# Reading an antibody interface on a Blastocystis ubiquitin-like domain

The starting design is an antibody Fv that sits against a ubiquitin-like domain-containing protein from Blastocystis, touching it with both its heavy chain (HC) and its light chain (LC).

Target sequence: MHITAKYFDNVYEFDVEPSDWLLSLKKKISAVTHLATDEVQIMIGDKILHLEKKLSYYGIEEGTELYVFKKKTV

Starting design: VH: EVKLQESGPSLVKPSQTLSLTCSVTGDSVTSGPWSWIRQFPGNRLEYMGFVNSEGETAYNPSLKSRISITRDTSKNQYYLDLNSVTTEDTAVYYCANLVKSYWGQGTTVTVSS VL: DIELTQSPATLSVTPGNSVSISCRASQSHPHSNDPIIIFWYQQKSHESPRLLIKYNSILQSGIPSRFSGSGSGTDFTLSINSVETEDLAVYFCQQSLYDSVTFGGGTKLEIK

The two are predicted to dock like this:
């Protein structure tokens, strides 16, 4: 299924499956945004996505738009 | 078009269980988190909890001993049960999907002897 | 838990003037590096809330451009430039942390 993630003014497209782990998607986003993986926050609607969940847990489907934010540095 | 409609009693006596139904049309009750939110007199909104696409639930800790959210996929409905109500549970009750920004019309429930 | 404090609780404004509504989080997310992200809602009398602004500053489709959102950290603002009589409503901010959702106490905008 095709989804998008927005980081600032940039929109990135991904091919994913509902059974994929969010950690896998987080790594793909890390690669294209050049954020460290532990700096990546992914949101769908008001929900912050946990890496220990599958995409299906949050109802991610064809055409879902995700939003990416940088976590605060420790 | 997606529509959420709350239904249930408008008057409940103290110590009883408040039971509400949300009927979902235009989307599947299995497609994401479906929530209950209530609004007290004076406008304060309180998030109560959700049931997700896999049937898992999460509840506001302040309600955890009294609340149950369930669903019936064949009727495309989900439900709120709130046990042992008091007058402090008097509110407008909304069903909602905050991920997709869907809100029902709200149903007023008064808890009174 | 994160508390959201809105101020003022009530605003009275003449049409054409601009207003700002404040939403302040009591703290950053405890035990997490996730930034606080605010959603703004408008609720007119006898209606359910309507989403105006998502992700601090992104205007929802169909919402007039006189509405805008700003802020970061623990301090966030909804601005209404040139208020119109149809803007009479209660305004709420909202944030979420995992399965926890918190709303601000609301700001009532009155027109005069």
């Amino acid at each position: 299924m095709h989804i998008t993630a927005k980081y600032f003014d940039n929109v990135y497209e991904f091919d994913v499956e509902p059974s994929d782990w969010l950690l896998s998607l987080k790594k793909k986003i890390s690669a294209v945004t050049h954020l460290a993986t532990d700096e990546v926050q992914i949101m769908i609607g008001d929900k912050i996505l946990h890496l220990e969940k599958k995409l299906s847990y949050y109802g991610i489907e064809e055409g879902t738009e995700l939003y990416v934010f940088k976590k605060k540095t420790v | 078009e997606v529509k959420l409609q709350e239904s249930g009693p408008s008057l409940v006596k103290p110590s009883q269980t408040l039971s509400l139904t949300c009927s979902v049309t235009g989307d599947s009750v299995t497609s994401g988190p479906w929530s209950w939110i209530r609004q007290f007199p004076g406008n304060r909104l309180e998030y109560m909890g959700f049931v997700n696409s896999e049937g898992e639930t999460a509840y506001n800790p302040s309600l955890k001993s009294r609340i149950s959210i369930t669903r019936d996929t064949s009727k495309n409905q989900y439900y709120l049960d709130l046990n042992s109500v008091t007058t402090e549970d008097t509110a407008v009750y909304y069903c909602a999907n905050l991920v997709k920004s869907y809100w029902g019309q709200g149903t007023t429930v008064t808890v009174s002897s | 838990d994160i508390e959201l404090t809105q101020s003022p609780a009530t605003l009275s404004v003449t049409p054409g003037n601009s207003v700002s509504i404040s939403c302040r989080a009591s703290q950053s997310h405890p035990h997490s590096n996730d930034p606080i992200i605010i959603f703004w809602y408008q609720q007119k009398s006898h209606e359910s809330p309507r989403l105006l602004i998502k992700y601090n500053s992104i205007l929802q489709s169909g919402i007039p451009s006189r509405f805008s959102g700003s802020g970061s950290g623990t301090d966030f603002t909804l601005s209404i430039n040139s208020v119109e009589t149809e803007d009479l409503a209660v305004y709420f901010c909202q944030q979420s942390l995992y399965d926890s959702v918190t709303f601000g106490g609301g700001t009532k905008l009155e027109i005069k």

Numbering runs sequentially along each chain rather than following an antibody scheme. Binder residues carry HC or LC, and unprefixed residues belong to the target.

The light chain covers the strand residues Gln41, Met43, Tyr67 and Phe69 and reaches the loop from Gly45 to His50. The heavy chain meets Ile44, Glu61 and the helical residues Ser56 and Tyr57. Every structure and binding outcome here is computed, not measured. Each design is compared with the parent, the best design up to that point.

## The helix edge and the charged contacts

HC Pro33, in CDR-H1, only grazes Tyr58. What does HC P33L do?

Result: The substitution is predicted to strengthen binding, and this design becomes the parent. Leucine packs against Lys47 and Tyr58, although the hydrogen bond from HC Glu54 to Ser56 and the contact of LC Phe39 with Met43 drop away. The longer nonpolar side chain probably fills space that proline could not reach.

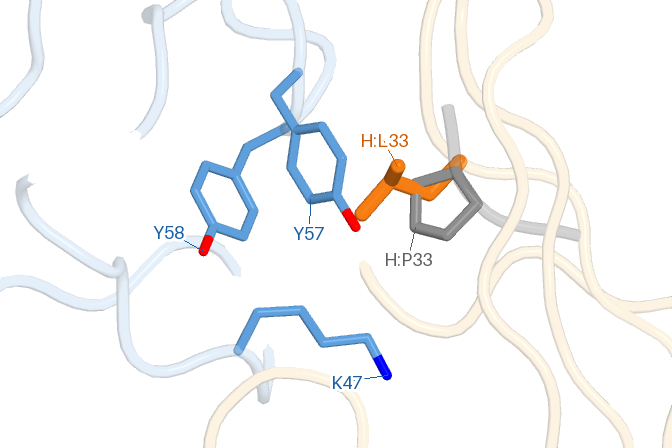
HC P33L beside target Lys47, Tyr57 and Tyr58, with the old side chain gray, the new one orange and target residues blue. In every panel, a dashed line is a polar contact in that particular model; a bond that most other predictions lack is treated as absent in the text.

HC Lys100 forms a salt bridge with Glu61. LC Asp34 forms one with Lys71 while touching Gln41 and Ile48, and LC Leu97 brushes Ile48. How does HC K100R + LC D34L + LC L97Y fare?

Result: The combination is expected to hurt. Arginine keeps its salt bridge, leucine keeps the packing but cannot pair with the charge of Lys71, and tyrosine finds no steady contact. The lost charge pair is a plausible cause, though it is not tested alone.

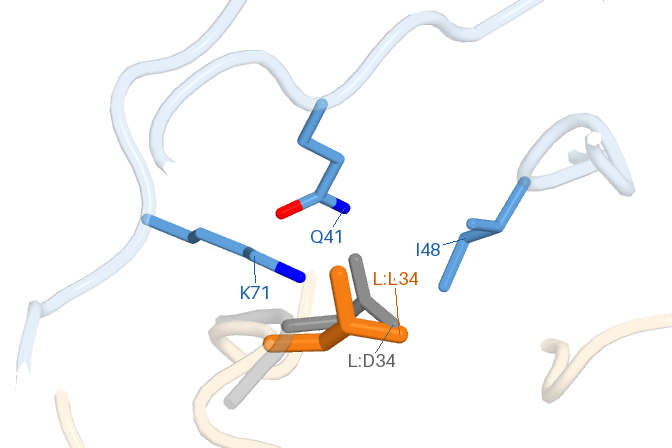
LC D34L with target Gln41, Ile48 and Lys71.

LC Phe39 lies against Gly45 and the acidic Asp46. What happens with a positive charge here, LC F39R?

Result: Predicted binding is about the same, so the parent stays. Arginine makes a salt bridge with Asp46 but leaves Gly45, and LC Tyr98 gains a backbone hydrogen bond with Ile48. The gains may only repay the lost packing and the cost of taking charges out of water.

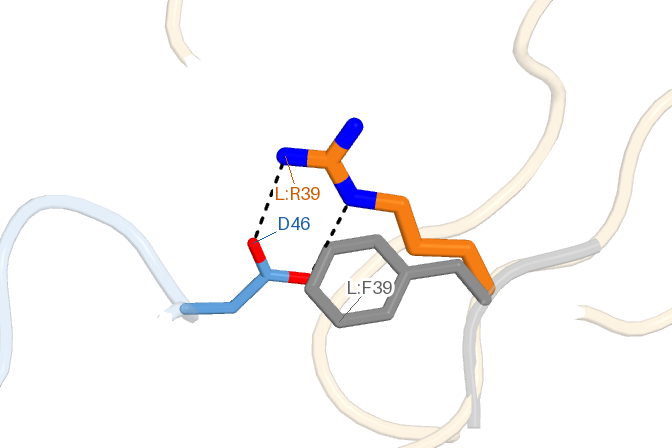
LC F39R near target Asp46, with the old binder laid onto the new pose.

## The strand face and its neighboring loops

HC Ser31 hydrogen-bonds to Glu61, and HC Glu56 rests on Tyr57. LC Tyr55 covers Met43, Gly45, Tyr67 and Phe69 and hydrogen-bonds to the Gly45 backbone. What follows from HC S31R + HC E56I + LC Y55W?

Result: Together they are predicted to weaken binding. Arginine gains a salt bridge with Glu61, isoleucine stays on Tyr57, and the HC Glu54 bond to Ser56 returns. Tryptophan keeps the backbone hydrogen bond but no longer packs on Gly45. Its larger ring may fit less well, but any of the substitutions could be responsible.

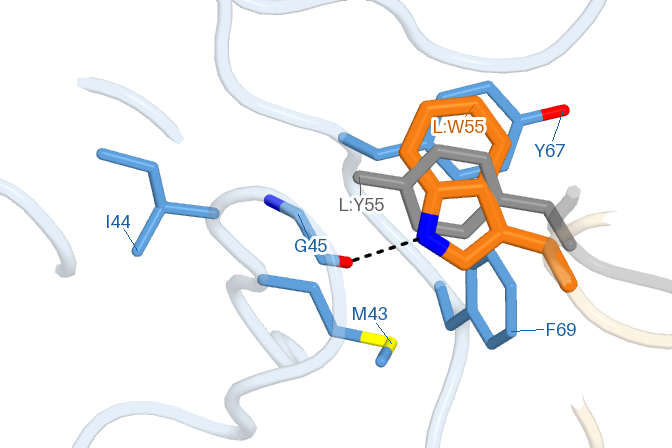
LC Y55W with target Met43, Ile44, Gly45, Tyr67 and Phe69.

LC Tyr98, in CDR-L3, lies against Ile48 and His50. What is the effect of LC Y98L?

Result: Predicted binding diminishes sharply, and the design has no reliable pose from which to read contacts. Leucine is nonpolar but lacks both the flat ring and the hydroxyl, which suggests that this patch needs more than a greasy side chain.

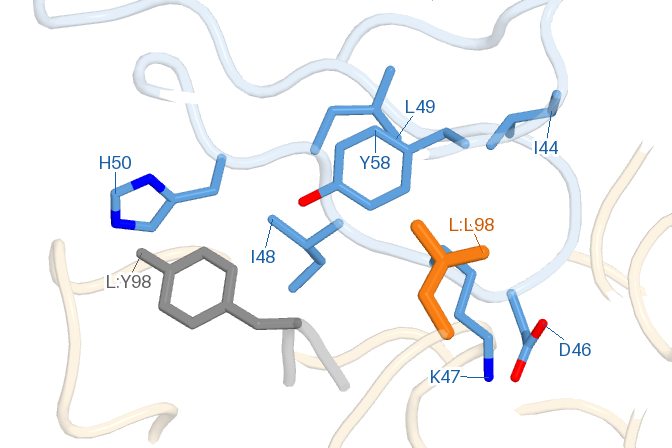
LC Y98L laid onto the earlier design's pose, with target Ile44, Asp46, Lys47, Ile48, Leu49, His50 and Tyr58.

LC Pro35, in CDR-L1, touches Gln41 and Lys71. Does LC P35Y change anything?

Result: The prediction hardly moves. The new residue makes a backbone hydrogen bond to Gln41 and packs on Phe69, while LC Phe39 reaches Met43 and LC Leu97 reaches Ile48. However, LC Asp34 leaves Gln41 and Ile48, and LC Tyr98 also leaves Ile48. Gains and losses appear to cancel.

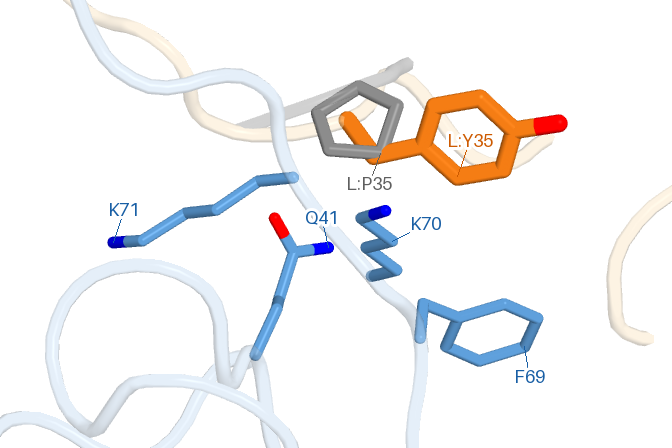
LC P35Y with target Gln41, Phe69, Lys70 and Lys71.

HC Glu56, in CDR-H2, packs against the ring of Tyr57. How does another ring, HC E56W, fare there?

Result: It is expected to hurt. Tryptophan touches Tyr57 just as glutamate does, and LC Tyr98 loses its contact with Ile48. The added bulk finds no new partner and may nudge the rest of the interface.

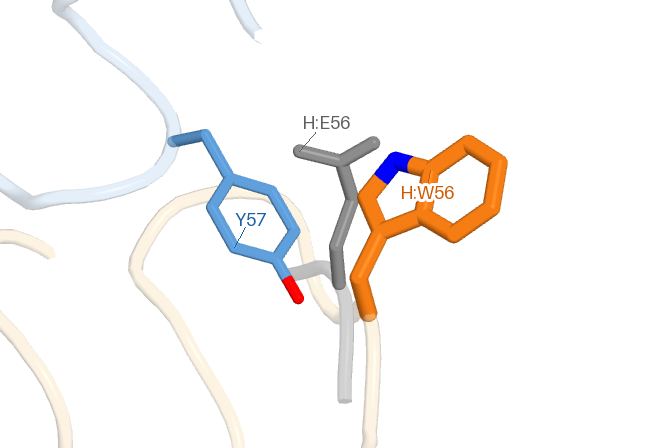
HC E56W beside target Tyr57.

HC Val99, in CDR-H3, rests on Ile44. What does HC V99F do to this nonpolar pairing?

Result: The substitution is predicted to weaken binding, even though phenylalanine keeps Ile44 and also reaches Lys47 and Tyr58. The contacts do not explain the loss, although the ring may crowd a space suited to valine.

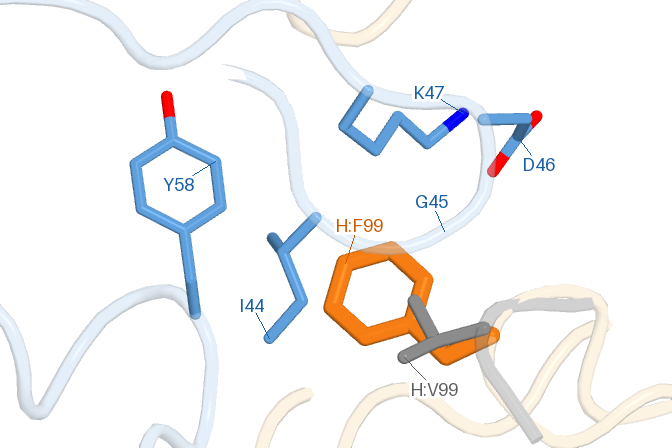
HC V99F with target Ile44, Gly45, Asp46, Lys47 and Tyr58.

The parent still has LC Pro35 against Gln41 and Lys71. What about LC P35V?

Result: Valine is predicted to boost binding greatly, and this design becomes the parent. Its backbone hydrogen-bonds to Gln41, LC His29 now packs on Ile48, and LC Asn33 packs on Lys71. Replacing proline frees a backbone NH, but tyrosine makes a backbone bond here too, with no net benefit. The difference is probably that compact valine leaves the neighboring contacts in place.

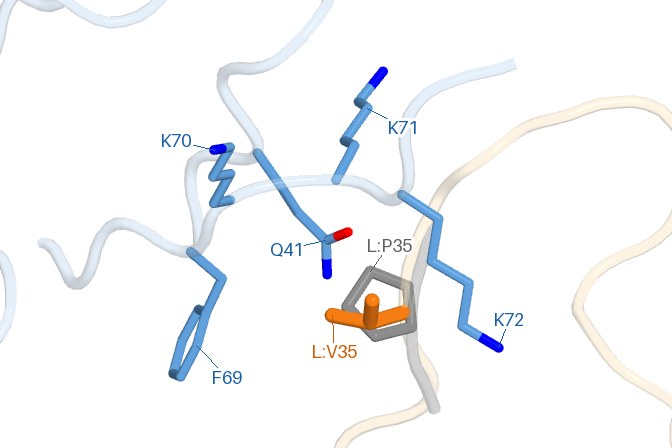
LC P35V with target Gln41, Phe69, Lys70, Lys71 and Lys72.

## The rim and the center of the interface

HC Glu54 touches Ser56 on the target's helix. What comes of HC E54L?

Result: Predicted binding is essentially unchanged. Leucine only skims Ser56, which suggests that the original contact contributes little.

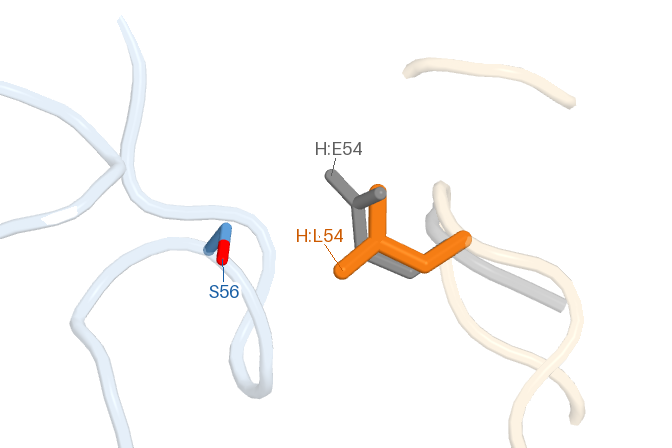
HC E54L beside target Ser56.

HC Val99 sits on Ile44, LC Ile37 packs against Met43 and Phe69, and LC Ile58 grazes Tyr67. How does HC V99Y + LC I37H + LC I58V compare?

Result: This design is predicted to weaken binding severely, and no dependable pose emerges. Tyrosine may crowd the site, as phenylalanine seems to, and polar histidine may suit the Met43 and Phe69 patch poorly. Their shares cannot be separated.

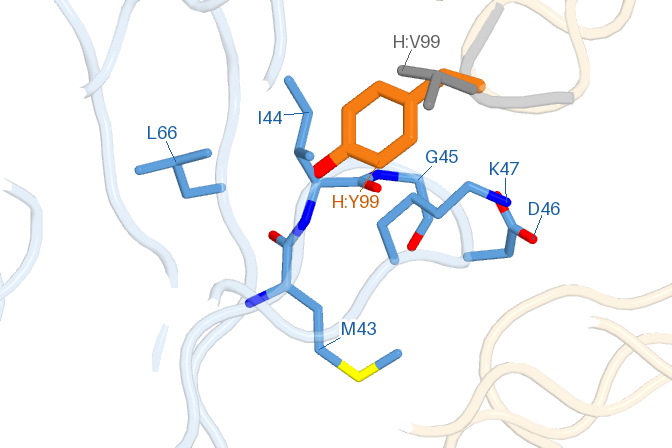
HC V99Y laid onto the earlier design's pose, with target Met43, Ile44, Gly45, Asp46, Lys47 and Leu66.

HC Leu33 packs on Lys47 and Tyr58, LC Val35 bonds through its backbone to Gln41, and LC Tyr98 covers Ile48 and His50. What happens with HC L33E + LC V35G + LC Y98D?

Result: The set is expected to hurt badly. Glutamate forms a salt bridge with Lys47 but leaves Tyr58, and neither glycine nor aspartate holds a steady contact. The pose shifts, rearranging the hydrogen bonds around Tyr57 and bringing HC Asp27 near the like-charged Glu61. One new salt bridge apparently cannot offset so much disruption.

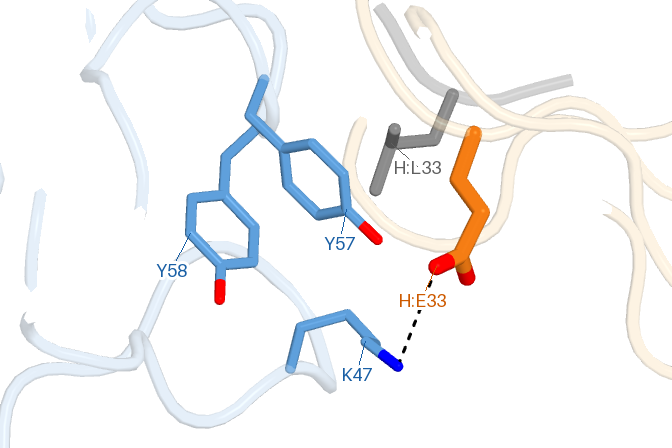
HC L33E with target Lys47, Tyr57 and Tyr58.

LC Ser100, in CDR-L3, has no steady contact with the target. Does LC S100L matter?

Result: It is predicted to make little difference. Leucine also stays out of contact, probably because the position is too distant, and LC Gln94 loses some packing on Asp46.

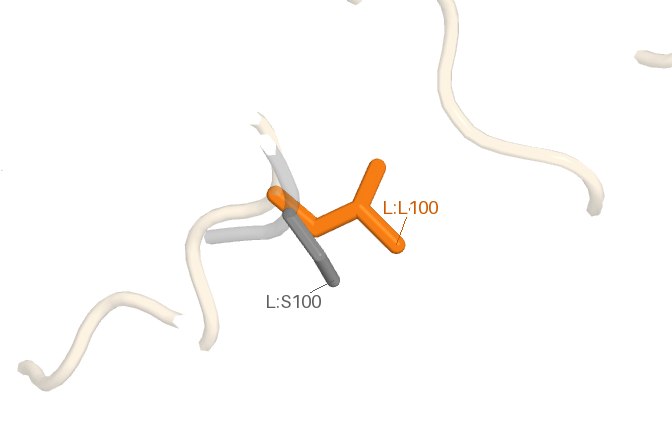
LC S100L, with no target residue close enough to be drawn.

HC Glu54 still lies against Ser56. What if its charge goes but its shape stays, with HC E54Q?

Result: The design is predicted to bind about as well as the parent. Glutamine scarcely touches Ser56, and LC His29 slips off Ile48. Like the leucine variant, it suggests a tolerant rim position.

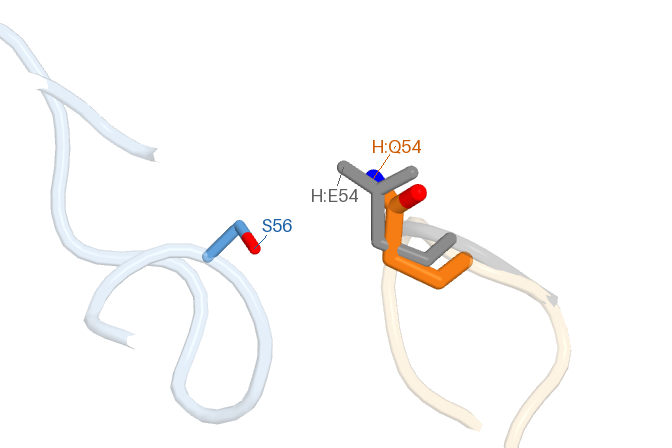
HC E54Q beside target Ser56.

LC Tyr55 packs on Met43, Gly45, Tyr67 and Phe69 and hydrogen-bonds to the Gly45 backbone. What does removing its hydroxyl, LC Y55F, do?

Result: Predicted binding holds level. Phenylalanine keeps all the packing, while the hydrogen bond and the contact of LC His29 with Ile48 disappear. The ring seems to matter more than the hydroxyl.

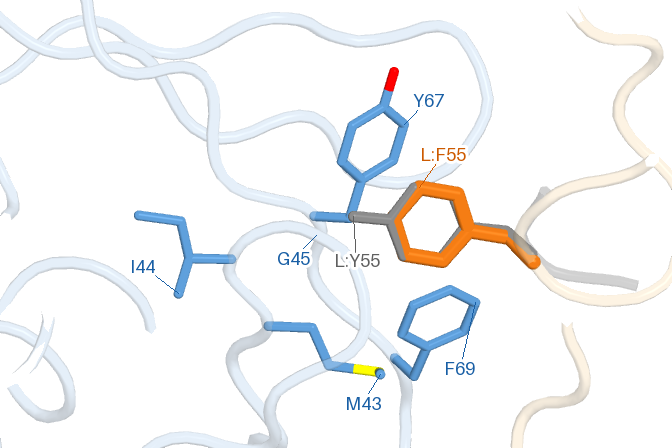
LC Y55F with target Met43, Ile44, Gly45, Tyr67 and Phe69.

## The loops around Ile48 and Glu61

HC Lys100 pairs with Glu61, LC Asp34 pairs with Lys71 and touches Gln41 and Ile48, and LC Tyr98 lies on Ile48 and His50. How does HC K100P + LC D34S + LC Y98F fare?

Result: These substitutions are predicted to diminish binding. Both salt bridges vanish, serine only brushes the target, and neither proline nor phenylalanine makes steady contact. HC Val99 also moves from Ile44 to Gly45 and Asp46. The ring alone may not suffice at LC position 98, though the other changes cloud that reading.

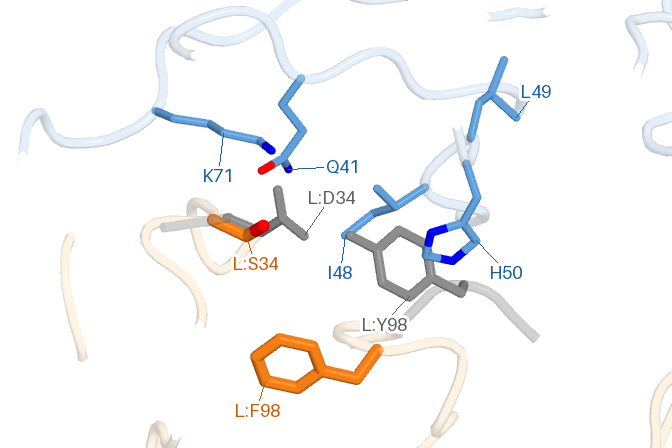
LC D34S + LC Y98F with target Gln41, Ile48, Leu49, His50 and Lys71.

HC Gly32 just grazes Gly59, LC Leu97 has no steady contact in this parent, and LC Val101 lightly touches Asp46 and Lys47. What does HC G32F + LC L97Y + LC V101S do?

Result: The combination is expected to help, and it is carried forward. Phenylalanine packs against Ile44, Gly59, Ile60, Glu61 and Thr64. Tyrosine packs on Ile48 and forms a backbone hydrogen bond with it, while serine only brushes Asp46. Elsewhere, HC Tyr47 hydrogen-bonds to Lys47 and LC Asp99 to His50, and the HC Lys100 salt bridge is lost. Filling the space beside the former glycine is an attractive explanation, but no substitution is isolated, and LC L97Y also appears in an earlier design that fares worse.

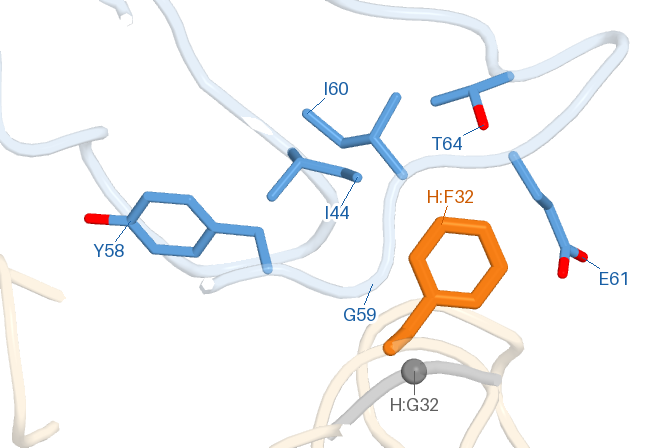
HC G32F with target Ile44, Tyr58, Gly59, Ile60, Glu61 and Thr64.

## What the target favors

The best design overall carries HC G32F + HC P33L + LC P35V + LC L97Y + LC V101S. Its modelled interface is confident, and it is predicted to bind far more strongly than the starting design.

Final design: VH: EVKLQESGPSLVKPSQTLSLTCSVTGDSVTSFLWSWIRQFPGNRLEYMGFVNSEGETAYNPSLKSRISITRDTSKNQYYLDLNSVTTEDTAVYYCANLVKSYWGQGTTVTVSS VL: DIELTQSPATLSVTPGNSVSISCRASQSHPHSNDVIIIFWYQQKSHESPRLLIKYNSILQSGIPSRFSGSGSGTDFTLSINSVETEDLAVYFCQQSYYDSSTFGGGTKLEIK

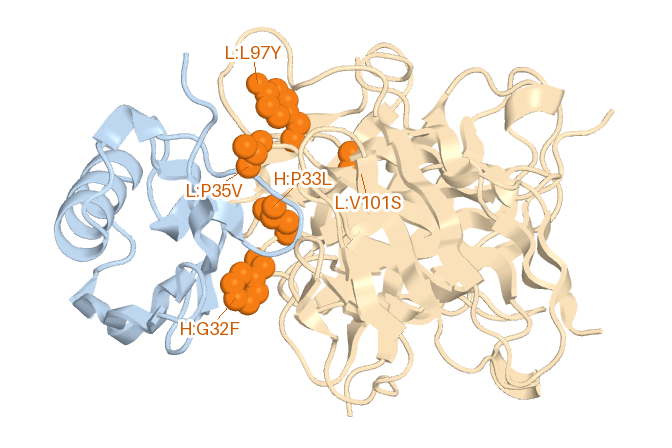
The whole final complex, with the target pale blue, the binder pale orange and side chains that differ from the start as orange spheres.

The predictions favor close nonpolar packing with side chains of the right size. The clearest cases are leucine at HC 33 against Lys47 and Tyr58, compact valine at LC 35 with its backbone bonded to Gln41, and tyrosine at LC 98 against Ile48 and His50. Tyrosine or phenylalanine suits LC 55, over Met43, Tyr67 and Phe69, and valine is preferred to a ring at HC 99, on Ile44.

Phenylalanine at HC 32, tyrosine at LC 97, isoleucine at LC 37 and aspartate at LC 34 also look favorable, although the evidence comes only from combined substitutions. HC 54 and LC 100 tolerate the changes tried.

The predictions argue against replacing LC Tyr98, putting a large ring at HC 56 or HC 99, and counting on an extra salt bridge, since no design that adds one comes out ahead.